# Antibody Fv design against proteasome assembly chaperone 3

The target was proteasome assembly chaperone 3 from the Asgard group, possibly a single domain of it.

Target sequence: MEEPTLNTSLEVDGQKYHITAVFLENAVSIFIYDETPRLGTLAISVPGTDIMQASTLYVTGSSDAHFVRMLGERFATRIRKLVLLSISLKEISNELVMKIMQKTEQLLFEEKNEK

Starting Fv, with heavy (HC) and light (LC) chains each numbered sequentially: VH: EVQLLESGGGLVQPGGSLRLSCAASGFTLSDKWMSWVRQAPGKGLELVSDILTSGKSSATYYSDSVKDRFTISRDDSKNTLYLQMNSLRAEDTAVYYCTVELGVIFGYWGQGTLVTVSS VL: DIQLTQSPSSLSASVGDRVTITCRASQSIKRFGNYFYHWYQQKPGKAPKLLIYRASNLQSGVPSRFSGSGSGTDFTLTISSLQPEDFATYYCQHTLYLPYTFGGGTKVEIK

Folding the sequences together gives this model.
């Protein structure tokens, strides 16, 4: 039985970031936070058809909304499922977003090194 | 009709600089996922750089072979993607393609522009 | 990083032949299947053209003689009856996460 919850973390410039993914039959919830698990800026994205990019049904209106929409749509497109994405970070930057994206996709897609 | 037109290639000496341009038509670059992919003569394909954009914010990726020497950027008012190439080396000699990333594939490609780095 | 090893690197074949090209990935995916593996065709002097996406789905406008299959680490591209316009170089690609990488290519030449 596969574990429905996956966790990882990464460190950037001395700051630790946590990523939790919860797999449902028809959706994936992804939570990204720096210190304490908390609900942050939220986006709900649905996949397009075939190879088309996802669209966002809802996003909370905050200064971080652009990045949460960007990542939510990317993950929904690539997973081909509805994605609930919550990002709670004190500061977000272009470099940090890319590192978080890479780590999240590794968590979601890379097979563990087992035989 | 979606079209990507690369320009700015040419012959340059090692250590020199070039700026490649990719003019887009038939769609707007804003919020699109864009990449540069190169191919050395007689060789395979290599991802050079990727840019994801949302509003005024961008997230960028560079391959290890070009990191700190190349800079990807875009100008939404001109609907154009750029690749600034500094400290060029012989191994950077290649045809450079501009691409649009459609979800999980590179769906649209330009015709390519040749960069030759030679003494 | 994920590496893709294509074989053969080149082959010679006649019109009408069945051609099979293989691509082996250094890592496999269990959760989402073959979603992130693709095939491109490139003719001399031209940009690559998408042929097969998500391992087995034929891109619009691509002849039905092309097919793709595979799972885990092994992926194949098959041309059931080679035509004169199919002499080209073929590349597999993954897009699991950055960096996206391509196989080394397979050049299909006329015998």
């Amino acid at each position: 039985m596969e574990e429905p919850t996956l966790n990882t973390s990464l460190e950037v410039d001395g700051q630790k970031y946590h990523i939790t993914a919860v797999f449902l039959e028809n959706a994936v919830s992804i939570f990204i936070y720096d210190e304490t698990p908390r609900l942050g800026t939220l986006a709900i994205s649905v996949p397009g058809t075939d190879i088309m990019q996802a669209s966002t049904l809802y996003v909370t209106g905050s200064s971080d909304a652009h990045f949460v929409r960007m990542l939510g749509e990317r993950f929904a497109t690539r997973i081909r499922k509805l994605v609930l994405l919550s990002i709670s970070l004190k500061e977000i930057s272009n470099e940090l977003v890319m590192k978080i994206m890479q780590k999240t996709e590794q968590l979601l897609f890379e097979e563990k090194n087992e035989k | 009709e979606v079209q990507l037109l690369e320009s700015g290639g040419g012959l340059v000496q090692p250590g020199g600089s070039l700026r490649l341009s990719c003019a887009a038509s038939g769609f707007t670059l804003s919020d699109k996922w864009m990449s540069w992919v190169r191919q050395a003569p007689g060789k395979g394909l290599e991802l050079v750089s990727d840019i994801l954009t949302s509003g005024k914010s961008s997230a960028t990726y560079y391959s290890d072979s070009v990191k700190d020497r190349f800079t990807i950027s875009r100008d939404d008012s001109k609907n154009t993607l750029y690749l600034q190439m500094n400290s060029l080396r012989a191994e950077d000699t290649a045809v450079y393609y501009c691409t649009v990333e459609l979800g999980v594939i590179f769906g649209y490609w330009g015709q390519g522009t040749l960069v030759t780095v030679s003494s | 990083d994920i590496q893709l090893t294509q074989s053969p690197s080149s082959l010679s074949a006649s019109v009408g032949d069945r051609v099979t090209i293989t691509c082996r990935a250094s890592q496999s995916i269990k959760r989402f299947g073959n979603y992130f593996y693709h095939w491109y065709q490139q003719k001399p002097g031209k940009a690559p053209k998408l042929l097969i996406y998500r391992a087995s789905n034929l891109q619009s406008g691509v002849p039905s003689r092309f097919s793709g299959s595979g799972s885990g680490t092994d992926f194949t591209l098959t041309i059931s009856s080679l035509q004169p316009e199919d002499f080209a170089t073929y590349y597999c690609q993954h897009t699991l996460y950055l960096p996206y990488t391509f196989g080394g290519g397979t050049k299909v030449e006329i015998k």

All structures and effects on binding here are a prediction model's presumably reasonable guesses, not measurements.

## CDR-H2 and the light-chain loops

Round 1 tested HC L52N + LC Y97P. HC L52 had packed against target M70, while LC Y97 in CDR-L3 lay against target Q106 and hydrogen-bonded to E110. The variant ranked far below the starting design and was dropped. It could not be placed reliably on the target, so contacts offered no explanation. A polar amide beside methionine or a proline constraining the loop could each have been responsible.

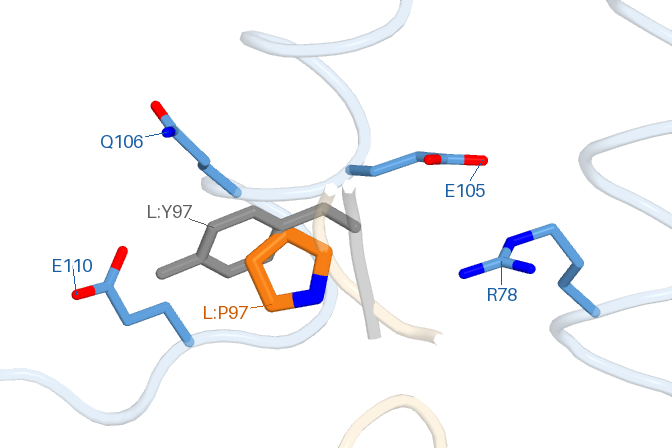
LC Y97P laid onto the earlier pose near target R78, E105, Q106 and E110, with the old side chain gray, the new one orange and target residues blue. In every panel, a dashed line is a polar contact in that particular model; a bond that most other predictions lack is treated as absent in the text.

Round 2 tried LC K30Y + LC Y97H, replacing the CDR-L1 lysine that touched target E111 and the same CDR-L3 tyrosine. The pair scored level with the start, which remained the working design. LC Y30 found no stable partner, and LC H97 rested on target E105 and Q106. The hydrogen bond to E110 therefore seemed dispensable.

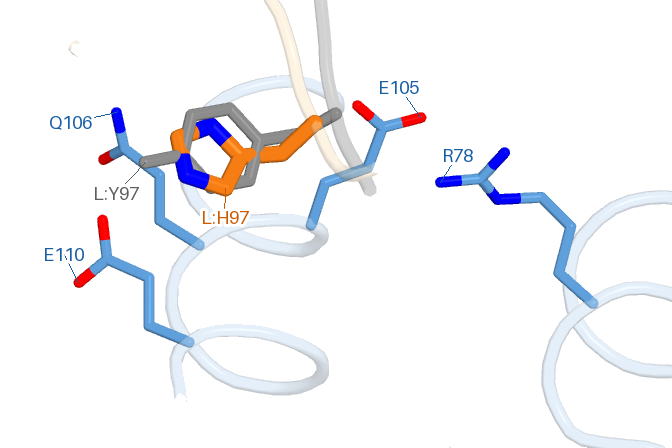
LC Y97H with target R78, E105, Q106 and E110.

Round 3 combined LC Y35G + LC L96I + LC Y100K. LC Y35 had covered target R78 and R80 and bonded to the T77 backbone. LC L96 touched target F109 and bonded through its backbone to R78, and LC Y100 hydrogen-bonded to target R74. The modelled interface deteriorated, and the changes were discarded. Isoleucine kept the leucine's contacts, but glycine and lysine held none. A positive lysine was probably a poor neighbour for arginine, though its share of the loss was not isolated.

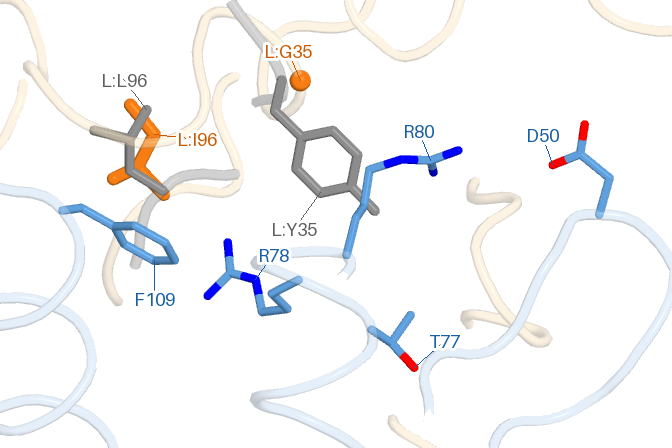
LC L96I and LC Y35G with target D50, T77, R78, R80 and F109.

In round 4, HC G103L + LC Y35S replaced that CDR-L1 tyrosine again, along with a CDR-H3 glycine that grazed target I51, T77 and R78. Predicted binding was essentially unchanged, and neither was kept. HC L103 reached target D50, while LC S35 only brushed R80. Either the tyrosine contributed little or the leucine offset its loss.

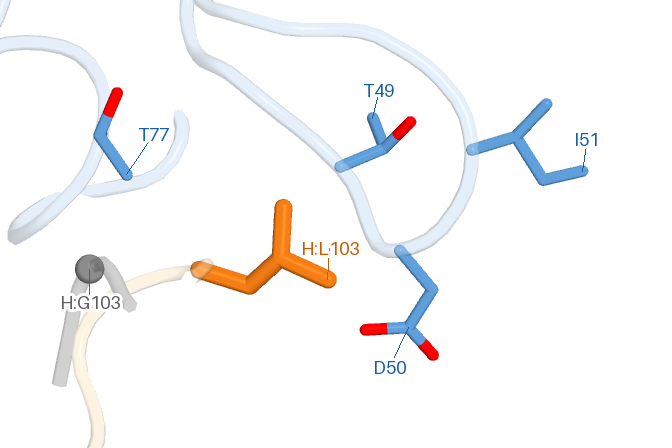
HC G103L with target T49, D50, I51 and T77.

## The helices around target M70 and M98

Round 5 introduced HC S54Y + LC F36Q. The CDR-H2 serine had touched target M70, and the CDR-L1 phenylalanine had packed on target R78 and F109. This pair was expected to enhance affinity and became the working design. In a shifted pose, HC Y54 lay against target F67, while LC Q36 hydrogen-bonded to the side chain and backbone of R78 and still touched F109. Aromatic packing, the new polar bonds or both could have helped.

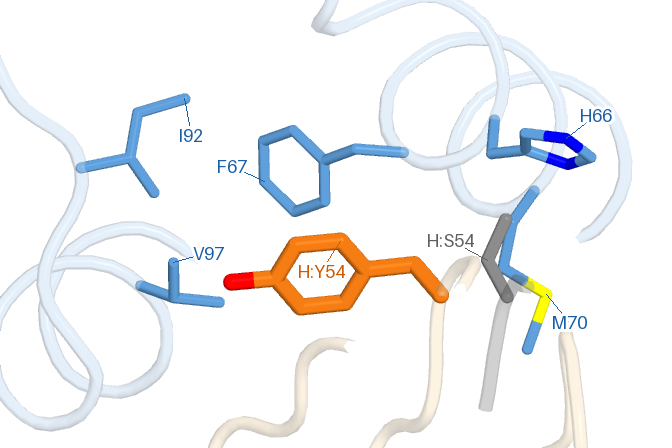
HC S54Y with target H66, F67, M70, I92 and V97.

Round 6 made LC Q36P + LC L98A + LC Y100F. Besides the glutamine on target R78, this replaced a CDR-L3 leucine that packed on Q102 and a tyrosine that now hydrogen-bonded to R74, R78 and E105. The variant was less likely to bind, by the model, and was set aside. LC P36 and LC F100 retained only glancing contacts, and LC A98 kept just a backbone bond to target Q102. Removing polar groups from around the arginines was a plausible cause.

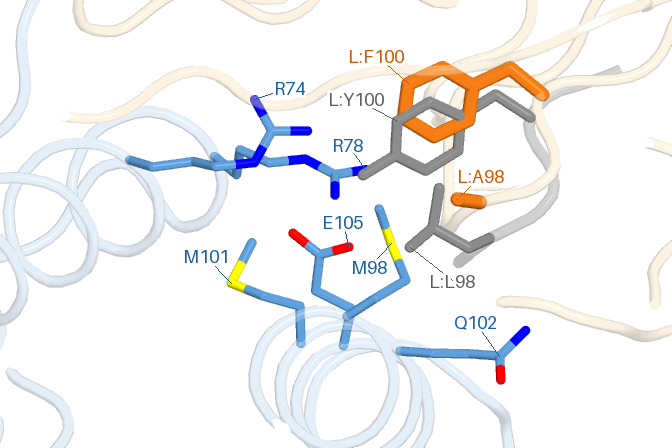
LC L98A and LC Y100F with target R74, R78, M98, M101, Q102 and E105.

Round 7 used LC Q36F + LC L98A, exchanging the glutamine bonded to target R78 for the original phenylalanine and again trimming the leucine on Q102. The modelled interface deteriorated sharply, so the working design stood. The pose moved, LC F36 packed on target R78 without F109, and LC A98 touched Q102 but made no backbone bond. LC R31 also lost its salt bridge to target E2. The shorter side chain at LC 98 may have supported this pose poorly.

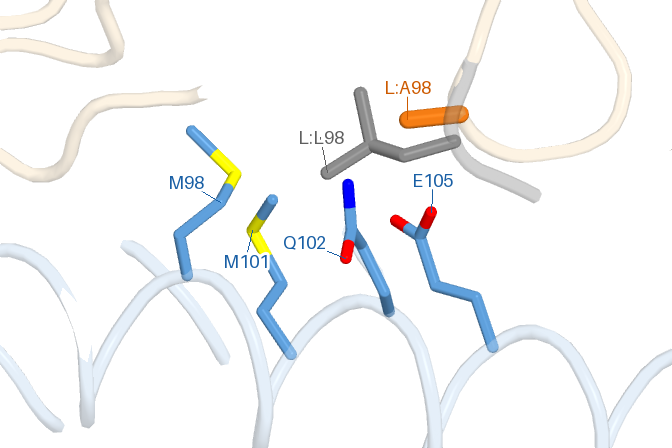
LC L98A with target M98, M101, Q102 and E105.

Round 8 paired HC A59L + LC Q36F. The CDR-H2 alanine had sat against target N94, V97 and M98, and the glutamine was still bonded to R78. The variant ranked higher, and both changes were carried forward. As the pose shifted, HC L59 bridged the helices through target F67, M70, V97 and M98, a hydrophobic patch well suited to leucine. HC Y54 moved onto target R69, and LC F36 again touched R78 and F109. Since LC Q36F was common to rounds 7 and 8, their contrast pointed to HC A59L helping, LC L98A hurting, or both.

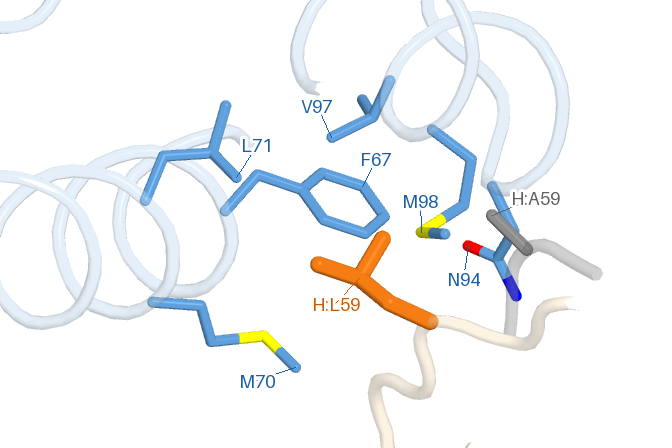
HC A59L with target F67, M70, L71, N94, V97 and M98.

## CDR-H1 and the surrounding contacts

Round 9 tested HC D31L + LC I29L + LC F32N. The CDR-H1 aspartate had only skimmed target Q53. In CDR-L1, the isoleucine grazed target F109 and E111, and the phenylalanine packed on F23, I79 and F109. The combination scored above the working design and replaced it. HC L31 packed on target R69 and M70, with a backbone bond to Q53. LC N32 bonded to the target L108 backbone and LC R31 to that of F109, while LC L29 had no lasting contact. Better cover of M70 and polar bonds at the helix end were both plausible gains, but could not be separated.

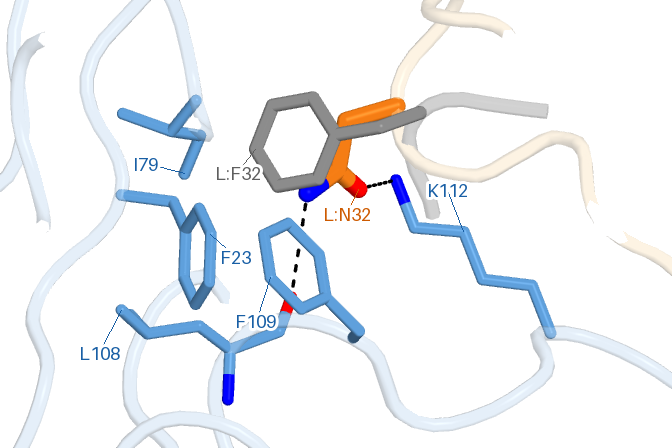
LC F32N with target F23, I79, L108, F109 and K112.

Round 10 tried HC L31Y + LC L98I, replacing the leucine on target Q53, R69 and M70 and another that by now made only faint contact with M98 and Q102. The changes were expected to reduce affinity and were not adopted. HC Y31 kept the packing and bonded to target H66, but lost the Q53 bond, and LC I98 packed on M98. HC Y54 left target R69, suggesting that the larger ring had disturbed its neighbour.

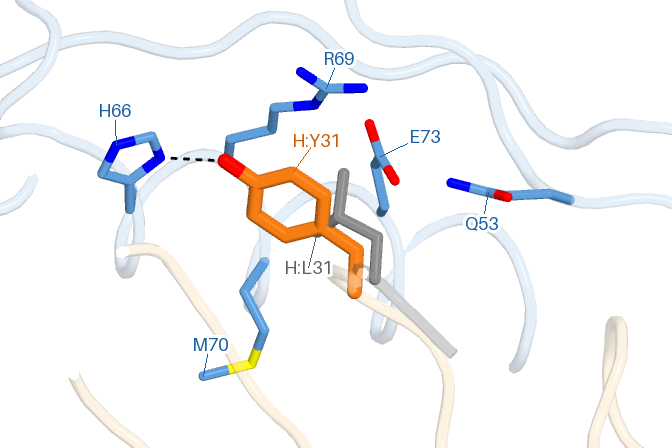
HC L31Y with target Q53, H66, R69, M70 and E73.

In round 11, HC L31I + HC Y54F altered the same CDR-H1 leucine and the tyrosine that packed on target H66, R69 and M70 and hydrogen-bonded to R69. The pair ranked lower and was dropped. HC I31 merely brushed target Q53, while HC F54 stayed on H66 and M70 without hydrogen bonds. Neither engaged R69, so leucine's shape, the tyrosine hydroxyl or both probably mattered.

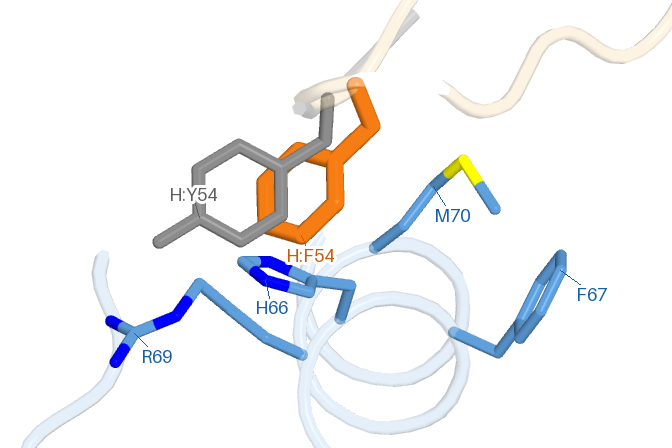
HC Y54F with target H66, F67, R69 and M70.

Round 12 made HC L59F + LC Y53N, changing the leucine in the hydrophobic patch and a framework tyrosine resting on target D50. By the model, binding became less likely, and the working design stayed. HC F59 kept the leucine's partners and added target N94, while LC N53 hardly reached D50. However, HC L31 came off target R69 and M70, and HC W33 off R74. The bulkier ring may have pushed CDR-H1 away, or the lost tyrosine may have loosened the fit.

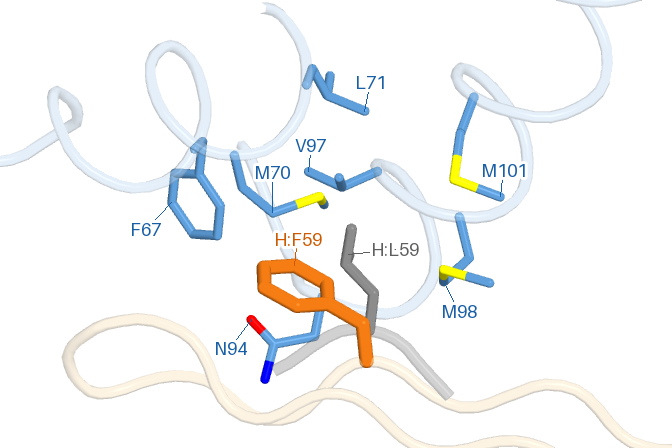
HC L59F with target F67, M70, L71, N94, V97, M98 and M101.

Round 13 combined HC W33I + LC Y53H. The CDR-H1 tryptophan had packed on target R74 and M101, and the tyrosine on D50. The variant scored far below the working design and was discarded. LC H53 preserved the D50 contact, but HC I33 scarcely touched R74, and the pose shifted, taking HC L52 off target M70. Losing the broad indole, a good partner for arginine and methionine, was the likelier cause.

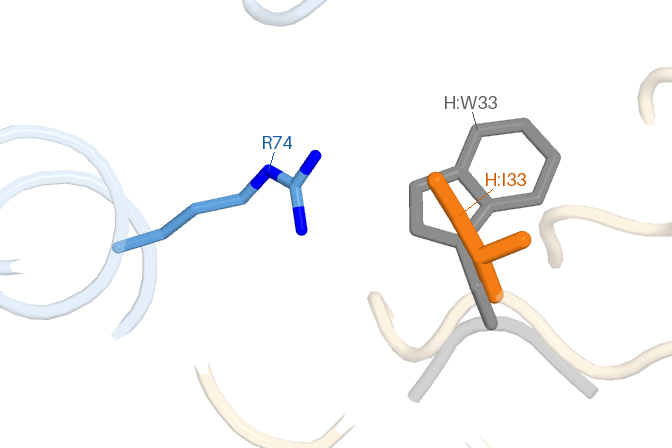
HC W33I with target R74, the old binder laid onto the new pose.

## The helix ends near target R80 and F109

Round 14 tested LC N34I + LC Y97N. The CDR-L1 asparagine had hydrogen-bonded to target R80 and the I79 backbone. The tyrosine packed on target Q106 and F109 and bonded to the F109 backbone. The ranking hardly moved, and neither change was kept. LC I34 packed on target I79 and R80, while LC N97 only grazed R78. The new packing may have compensated, or these peripheral contacts counted for little.

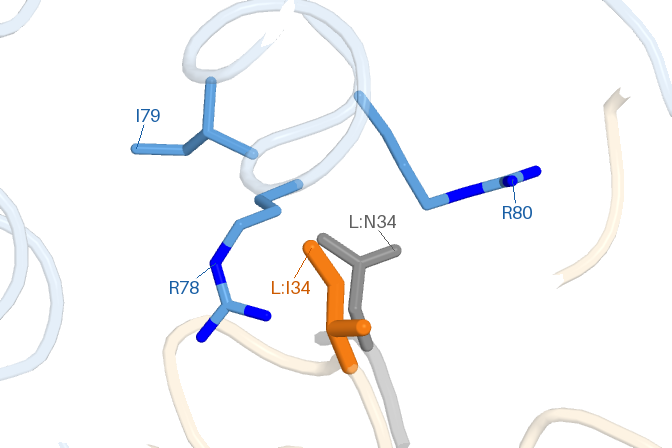
LC N34I with target R78, I79 and R80.

## What the predictions favor

The best design came from round 9 and carried HC D31L + HC S54Y + HC A59L + LC I29L + LC F32N. It ranked far above the start, with a confidently predicted interface.

Final sequence: VH: EVQLLESGGGLVQPGGSLRLSCAASGFTLSLKWMSWVRQAPGKGLELVSDILTYGKSSLTYYSDSVKDRFTISRDDSKNTLYLQMNSLRAEDTAVYYCTVELGVIFGYWGQGTLVTVSS VL: DIQLTQSPSSLSASVGDRVTITCRASQSLKRNGNYFYHWYQQKPGKAPKLLIYRASNLQSGVPSRFSGSGSGTDFTLTISSLQPEDFATYYCQHTLYLPYTFGGGTKVEIK

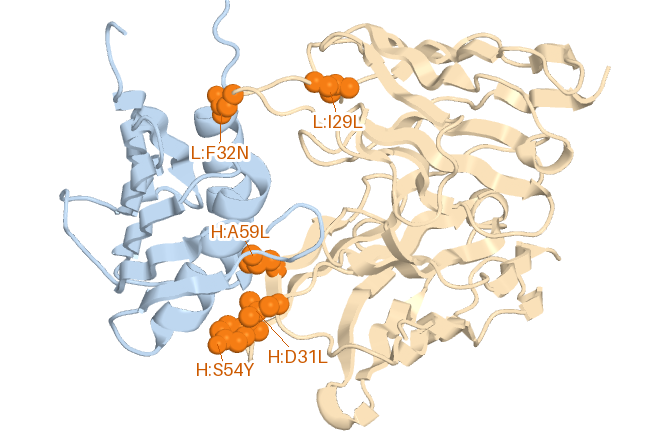
The final complex, with the target pale blue, the binder pale orange and side chains that differ from the start as orange spheres.

The predictions favored hydrophobic cover of target F67, M70, V97 and M98, with leucines at HC 31, 52 and 59 and a tyrosine at HC 54 that could also bond to R69. Target R74 was best met by HC W33 and the hydroxyl of LC Y100. Target R78 and F109 took packing from LC F36 and LC L96, with CDR-L3 backbone bonds to R78. A small polar side chain at LC 32 suited the exposed target L108 backbone, while LC 30, 34, 35 and 97 appeared more tolerant.

Because changes always came in groups, the cautions remain inferences. The predictions disfavored variants that shrank HC W33 or LC L98, removed the hydroxyl at HC 54 or LC 100, put aromatic rings at HC 31 or 59, made HC 52 polar, or placed proline in the contacting light-chain loops.